Q: The target is thiol reductase thioredoxin from Sneathia, possibly just one domain of it.

Target sequence: MTNYEEYLKFGSDSDKEKQVQMLKEINISSKYTDIIKSISSEKNLLIFAEPFCPDCRILVAIVERIRALNPNGINVEYLSREKNFGKLNMLSSDNRIPCVFRVDGIKIKKILEEYPSELEVTDEVKKEYREGKYTDLIIKVLLNALKSE

Starting binder: MRRLTRSQRRRVRRVVRRALRELPPDAPNDGRVIDFETFDLERRSNQDLIDLAEIQLEFAGPKLRRILNRIADVVRSN

Modelled complex:
Amino acid sequence: MTNYEEYLKFGSDSDKEKQVQMLKEINISSKYTDIIKSISSEKNLLIFAEPFCPDCRILVAIVERIRALNPNGINVEYLSREKNFGKLNMLSSDNRIPCVFRVDGIKIKKILEEYPSELEVTDEVKKEYREGKYTDLIIKVLLNALKSE
Amino acid sequence: MRRLTRSQRRRVRRVVRRALRELPPDAPNDGRVIDFETFDLERRSNQDLIDLAEIQLEFAGPKLRRILNRIADVVRSN
């Protein structure tokens, strides 16, 4: 299983530094802590992402903060688009990253393709997204997927 | 790009149906679910099917692993 430390190797040293800085800077409201810790059965996420991608850096930072609060309940595997294009092409609509899937037995469920589906994506929304302004929306999308049976 | 024969597709579907009977009931399919039951076996390449099994095997317990390996064996025998 490819973890966060292996994910950091998908990009350059500069990309890794940006990802590590984003993980330090991302602010997760404490109101989610009890909900995250309450996820009681193992939940498995498959994430296509690369550190060069600013949108991926936001998502991965949030995922790693959530996983750290419930490491026994939440498993995450990271796949690069570059080396896993066949798998991404099979599962995604348009081969864009980041993508999040929940793997539950023989079922794979689409959670997020590039941006939360609630967003009307414009150039301004993309800019705000990369600044971390949609962190709560991303958390809610992920928690809805992780609390589901 | 190699694909399963009609007989092999029938065998895969049988293995999947047996597995589903042995697993907890599924959540309703809302159009976002990808699995061997909903996969278009007529249009998917053998590599797609191996890729799907590999993804599921990363997270599978012993029982599901045996089922997924059986599916992969059918695909690889093609």

A: All structures and binding outcomes here are a model's predictions, not measurements.

Q: The first step is L52M, I55L and E58D, in the binder's second helix. L52 touches target M90 and I108, I55 touches target L46, K87, L91 and I108, and E58 lies against target E77. What happens?

A: The variant is predicted to bind much worse, with no reliable pose. These mild substitutions may together disturb a close fit. The start remains the working design.

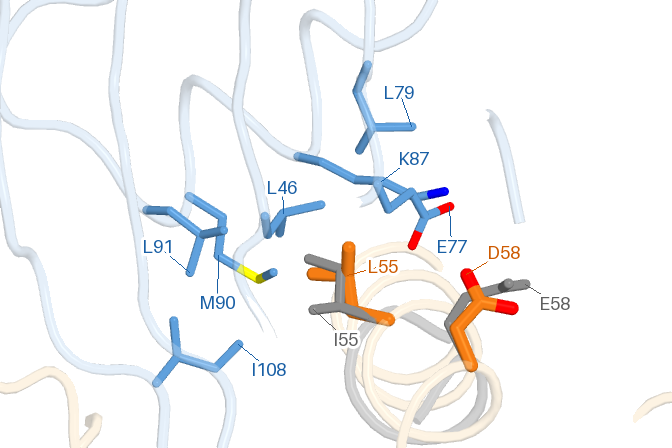
I55L and E58D near target L46, E77, K87 and I108, with old side chains gray, new ones orange and target residues blue. Only one of the repeated predictions is pictured each time, with dashes for its possible hydrogen bonds; a bond that most other predictions lack is treated as absent in the text.

Q: What about D48M and L52A? In that helix, D48 grazes target M90, while L52 rests on M90 and I108.

A: Predicted binding is far worse, and the model cannot place the binder confidently. Alanine may leave a gap where leucine covers greasy side chains. Both are dropped.

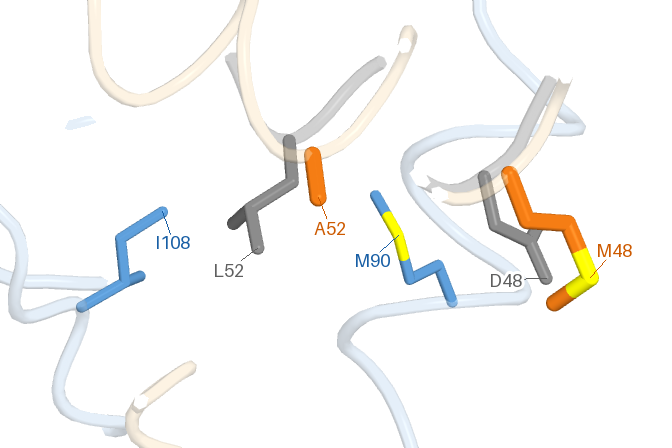
L52A and D48M beside target M90 and I108.

Q: Next come N29E, L52H and Q56A. Loop residue N29 has no lasting contact, L52 touches target M90 and I108, and Q56 hydrogen-bonds to the target's I106 backbone.

A: This is predicted to bind better and becomes the working design. H52 keeps leucine's contacts and takes over the bond to I106, A56 only brushes the target, and E29 stays free. Histidine plausibly does two jobs at once, though it is not isolated. Binder V33, D35 and F39 lose some packing.

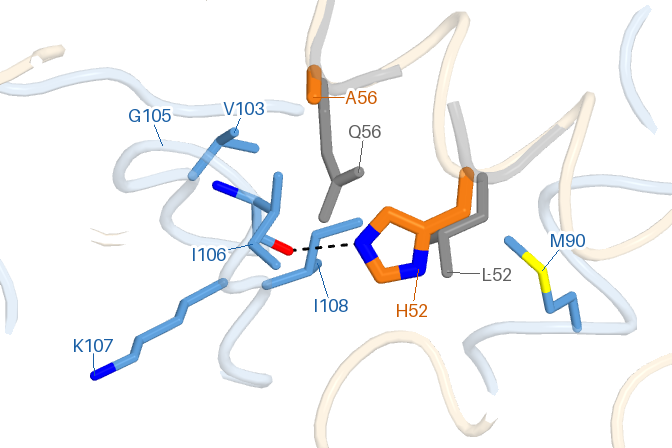
Q56A and L52H near target M90, I106 and I108.

Q: And A56P with F59M? A56 skims target V103, G105 and I106, and F59, in the same helix, lies on target M1, N44, N75, E77 and V103.

A: The pair is predicted to bind much worse and is discarded. No dependable pose emerges, perhaps because proline disrupts the helix and methionine lacks the ring's broad face.

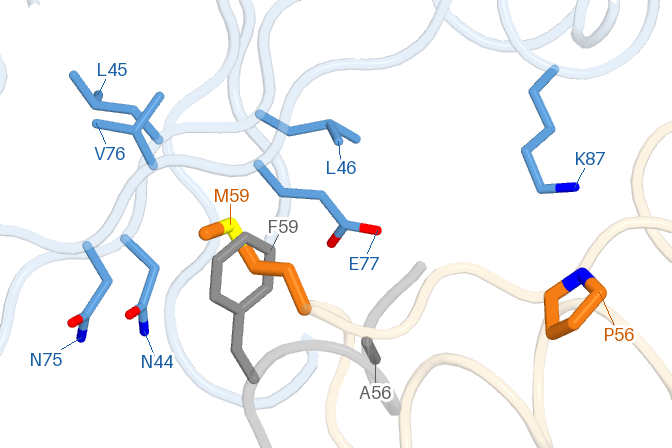
F59M and A56P with target N44, N75 and E77.

Q: How do E29A, I34L and L64N fare? In the loop, E29 is free and I34 touches target I106. L64, in the third helix, rests on target G105.

A: Far worse in predicted binding, with placement uncertain, so none stays. Polar asparagine may cover G105 poorly, but the cause is unresolved.

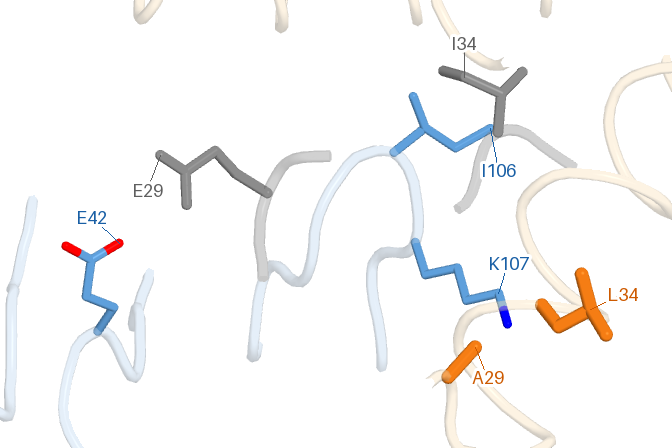
I34L and E29A laid onto the earlier pose, near target I106 and K107.

Q: Suppose F59H joins L68F. F59 covers the target patch around N44 and V103, and third-helix L68 grazes target I106.

A: The binder is expected to bind much worse and has no convincing pose. Histidine may be too polar here, or F68 too bulky. The working design stands.

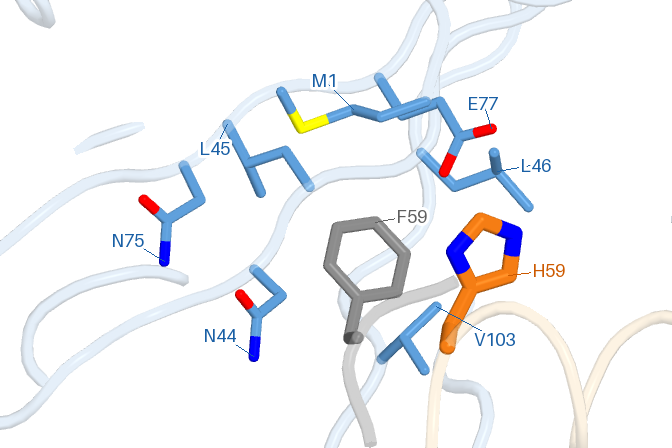
F59H among target N44, N75, E77 and V103.

Q: What of the loop substitutions E29D and T38S? E29 has no steady partner, and T38 leans on target I106.

A: Predicted binding is about the same, and neither is adopted. D29 stays free, while S38 just brushes target I106 and K107, suggesting that threonine's methyl adds little.

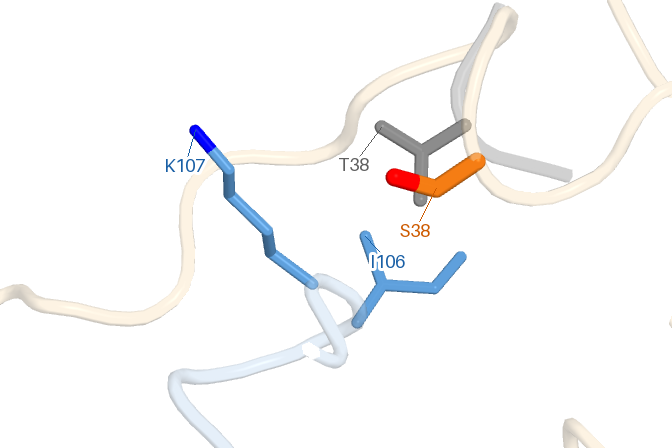
T38S beside target I106 and K107.

Q: Now I34M, I55D and E58N. I34 touches target I106, I55 meets target L46, K87 and I108, and E58 sits by target E77 while hydrogen-bonding to the target's M1 backbone.

A: These are predicted to bind far worse, without a trustworthy pose, and are set aside. Burying aspartate's charge against leucine and isoleucine is probably costly.

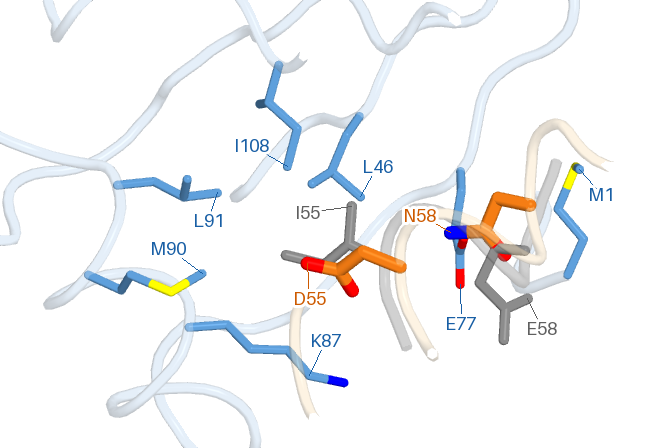
I55D and E58N laid onto the earlier pose, near target L46, E77 and I108.

Q: What follows from D35E, F36W and E58F? In the loop, D35 grazes target I106 and K107 and F36 has no steady contact. E58 still faces target E77.

A: The variant is predicted to bind better, and all three enter the working design. F58 lies on target L46, E77 and L79, and E35 on target I106, while W36 stays free. Binder I55 adds target L91 and V103, and binder D51 forms a salt bridge with target K87. Swapping a repelling charge for a ring that covers leucines is a likely contributor.

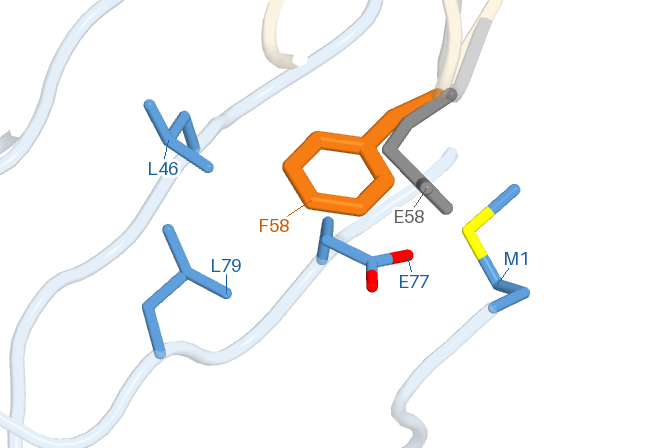
E58F with target M1, L46, E77 and L79.

Q: Then A19V, I34G and K63F? A19 in the first helix and K63 in the third make no regular contact, and I34 just reaches target K107.

A: They are predicted to bind much worse and are not kept. The pose is uncertain, and the old contacts do not explain why.

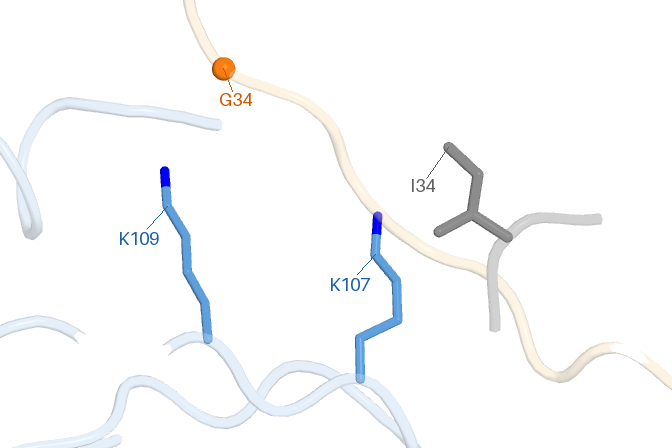
I34G laid onto the earlier pose, near target K107 and K109.

Q: How about R44L, F58T and F59L? Loop residue R44 brushes target M90, F58 covers target L46, E77 and L79, and F59 covers target N44, N75, E77 and V103.

A: Predicted binding is far worse, with no settled placement. Removing both rings probably strips away much of the helix's contact surface. The working design keeps them.

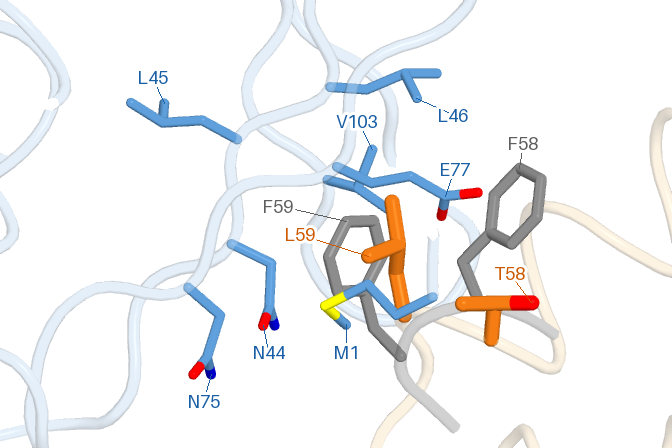
F59L and F58T near target N44, L46, E77 and V103.

Q: What about P24G with I34G, both in the loop? P24 has no lasting contact, and I34 grazes target K107.

A: This is predicted to bind much better and becomes the working design. Neither glycine holds the target, but binder P28 now rests on target I106 and K107, and binder E35 on target K109, while A56 loses packing on I106. Added flexibility may let the loop settle differently. I34G also appears in an earlier, much worse variant, so its companions evidently matter.

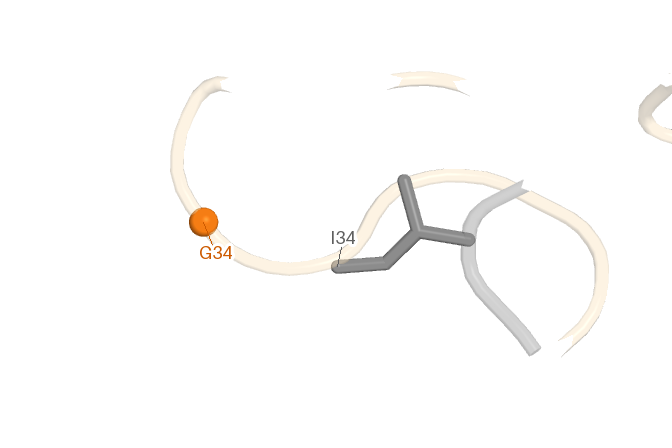
I34G with the old binder laid onto the new pose, and no target residue close enough to draw.

Q: Next are L23I and A56L. First-helix L23 skims target I106, and A56 skims target V103, G105 and I106.

A: The pair is predicted to bind far worse and is rejected. No firm pose appears, possibly because leucine crowds the space beside H52.

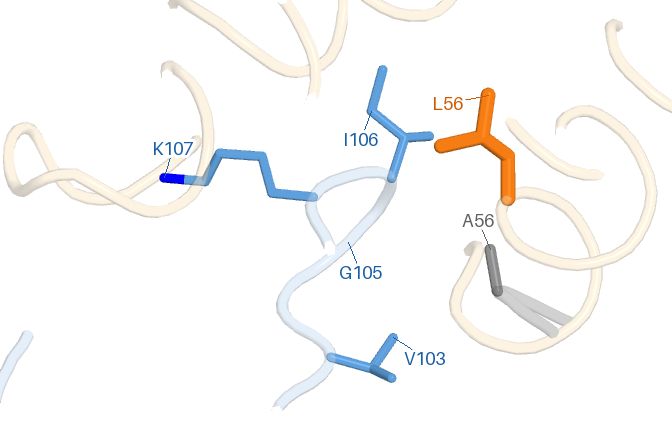
A56L laid onto the earlier pose, near target V103, G105 and I106.

Q: And R44F with L64I? R44 now rests on target M90, and L64 on target G105.

A: Binding is predicted to be much worse, so both go. Neither new side chain keeps a steady contact, and binder P28 leaves target I106. Reach and shape seem to matter more here than greasiness.

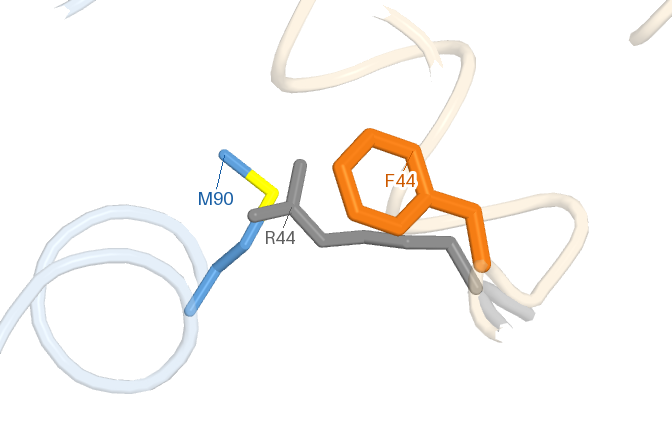
R44F beside target M90.

Q: What do P28Q, I55Q and F59R give? P28 touches target I106 and K107, I55 sits among target L46, K87, L91, V103 and I108, and F59 lies around target N44 and V103.

A: A design predicted to bind far worse, with no credible pose. Three nonpolar contacts turn polar together, which likely undermines the packing. None carries forward.

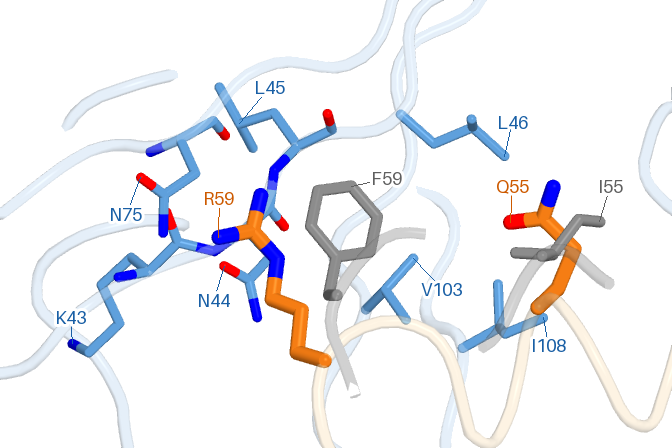
F59R and I55Q laid onto the earlier pose, near target N44, L46, V103 and I108.

Q: Consider L23M and E35Y. L23 grazes target I106, and E35 lies against target K109.

A: They are predicted to bind much worse and are dropped. M23 loses contact, and Y35 moves to target I106. Although A56 regains I106, binder P28 leaves target I106 and K107, and binder W36 leaves target R102. The loop seems to be displaced.

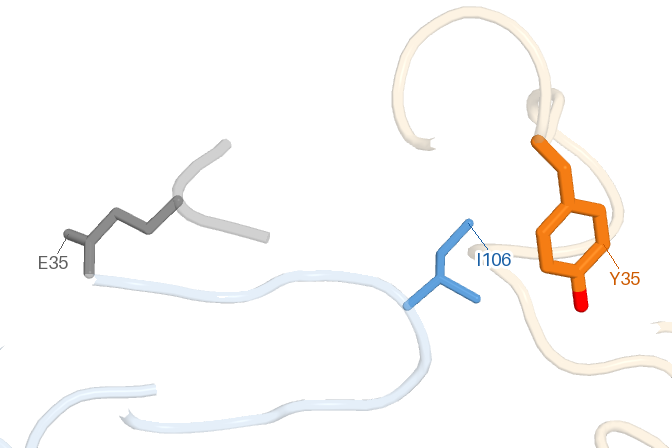
E35Y near target I106, with the old binder laid onto the new pose.

Q: What about H52N, F59V and L64F? H52 bonds to the target's I106 backbone and touches target I108, F59 covers the patch around target V103, and L64 meets target G105.

A: Expected binding is far worse, and the placement is unreliable. Asparagine and valine probably cover less than the rings they replace. The working design is unchanged.

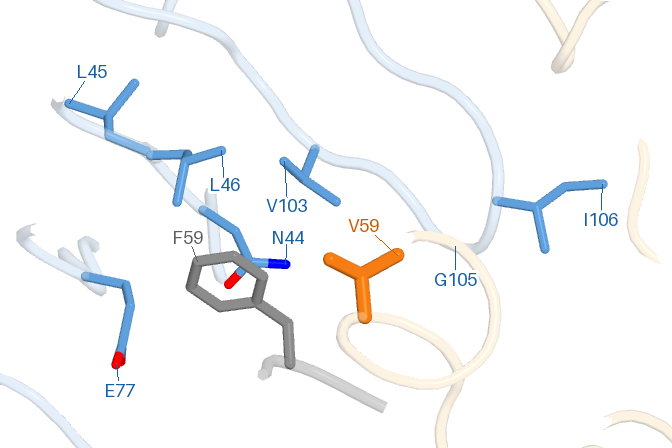
F59V laid onto the earlier pose, near target N44, E77 and V103.

Q: How do E35D, A56I and F58E do? E35 touches target K109, A56 skims target V103, G105 and I106, and F58 covers target L46, E77 and L79.

A: They are predicted to bind much worse and are not retained. I56 fits against target V103, I106 and I108, and binder L64 gains I106, but D35 loses its partner and binder P28 and W36 lose contacts. E58 bonds to the target's M1 backbone yet again faces E77. Repulsion and a loosened loop may outweigh the added packing.

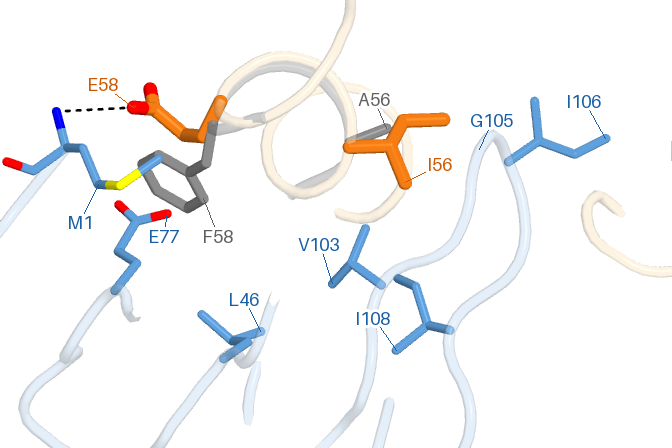
F58E and A56I with target L46, E77, V103 and I106.

Q: And E37I, F58L and L68N? Loop residue E37 shares a backbone hydrogen bond with target I108, F58 covers target L46, E77 and L79, and L68 grazes target I106.

A: This variant is predicted to bind far worse and is discarded. I37 keeps the bond and packs against target F101 and I108, but L58 reaches only E77 and N68 loses contact. Binder V33 and G34 engage target K110 as P28 and E35 let go. The smaller residue at 58 and the shifted loop may both cost.

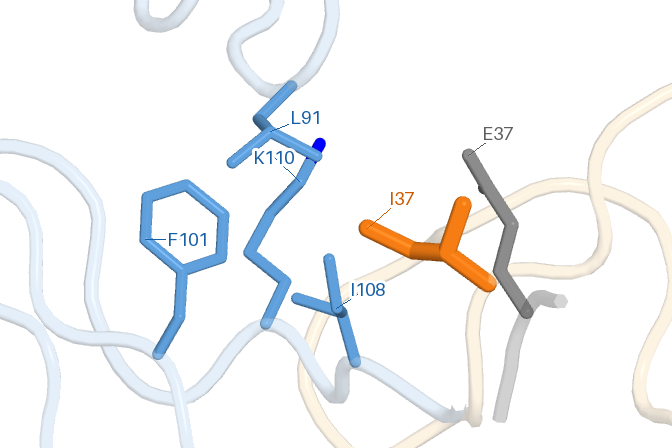
E37I among target L91, F101, I108 and K110.

Q: Which design is best overall?

A: The one carrying P24G, N29E, I34G, D35E, F36W, L52H, Q56A and E58F. It is predicted to bind far better than the start, with a confidently modelled interface.

Its sequence: MRRLTRSQRRRVRRVVRRALRELGPDAPEDGRVGEWETFDLERRSNQDLIDHAEIALFFAGPKLRRILNRIADVVRSN

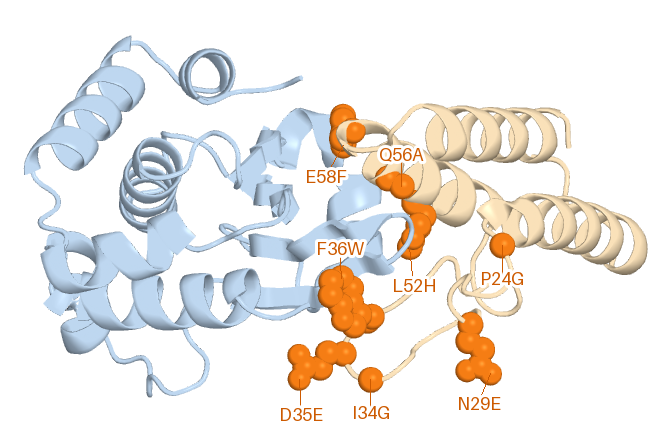
The whole complex, with the target pale blue, the binder pale orange and side chains that differ from the start as orange spheres.

Q: What does this target want from a binder?

A: The predictions favor a helix with a branched, nonpolar I55 among target L46, L91, V103 and I108, and aromatic rings at 58 and 59 over target L79, E77 and V103. H52 supplies both packing and a hydrogen bond to the target's I106 backbone, with a small alanine nearby at 56. Acidic D51 and E54 pair with target K87, while R44 and D48 lie on target M90 and L64 covers target G105.

They also favor a loop with glycines at 24 and 34, P28 on target I106 and K107, E35 by target K109, W36 spread across target R102 to K109, and E37 backbone-bonded to target I108.

They disfavor an acid facing target E77, polar residues at 55, giving up either ring, enlarging A56, and substitutions that pull P28 away. Every step combines substitutions, so these preferences for individual positions remain inferences.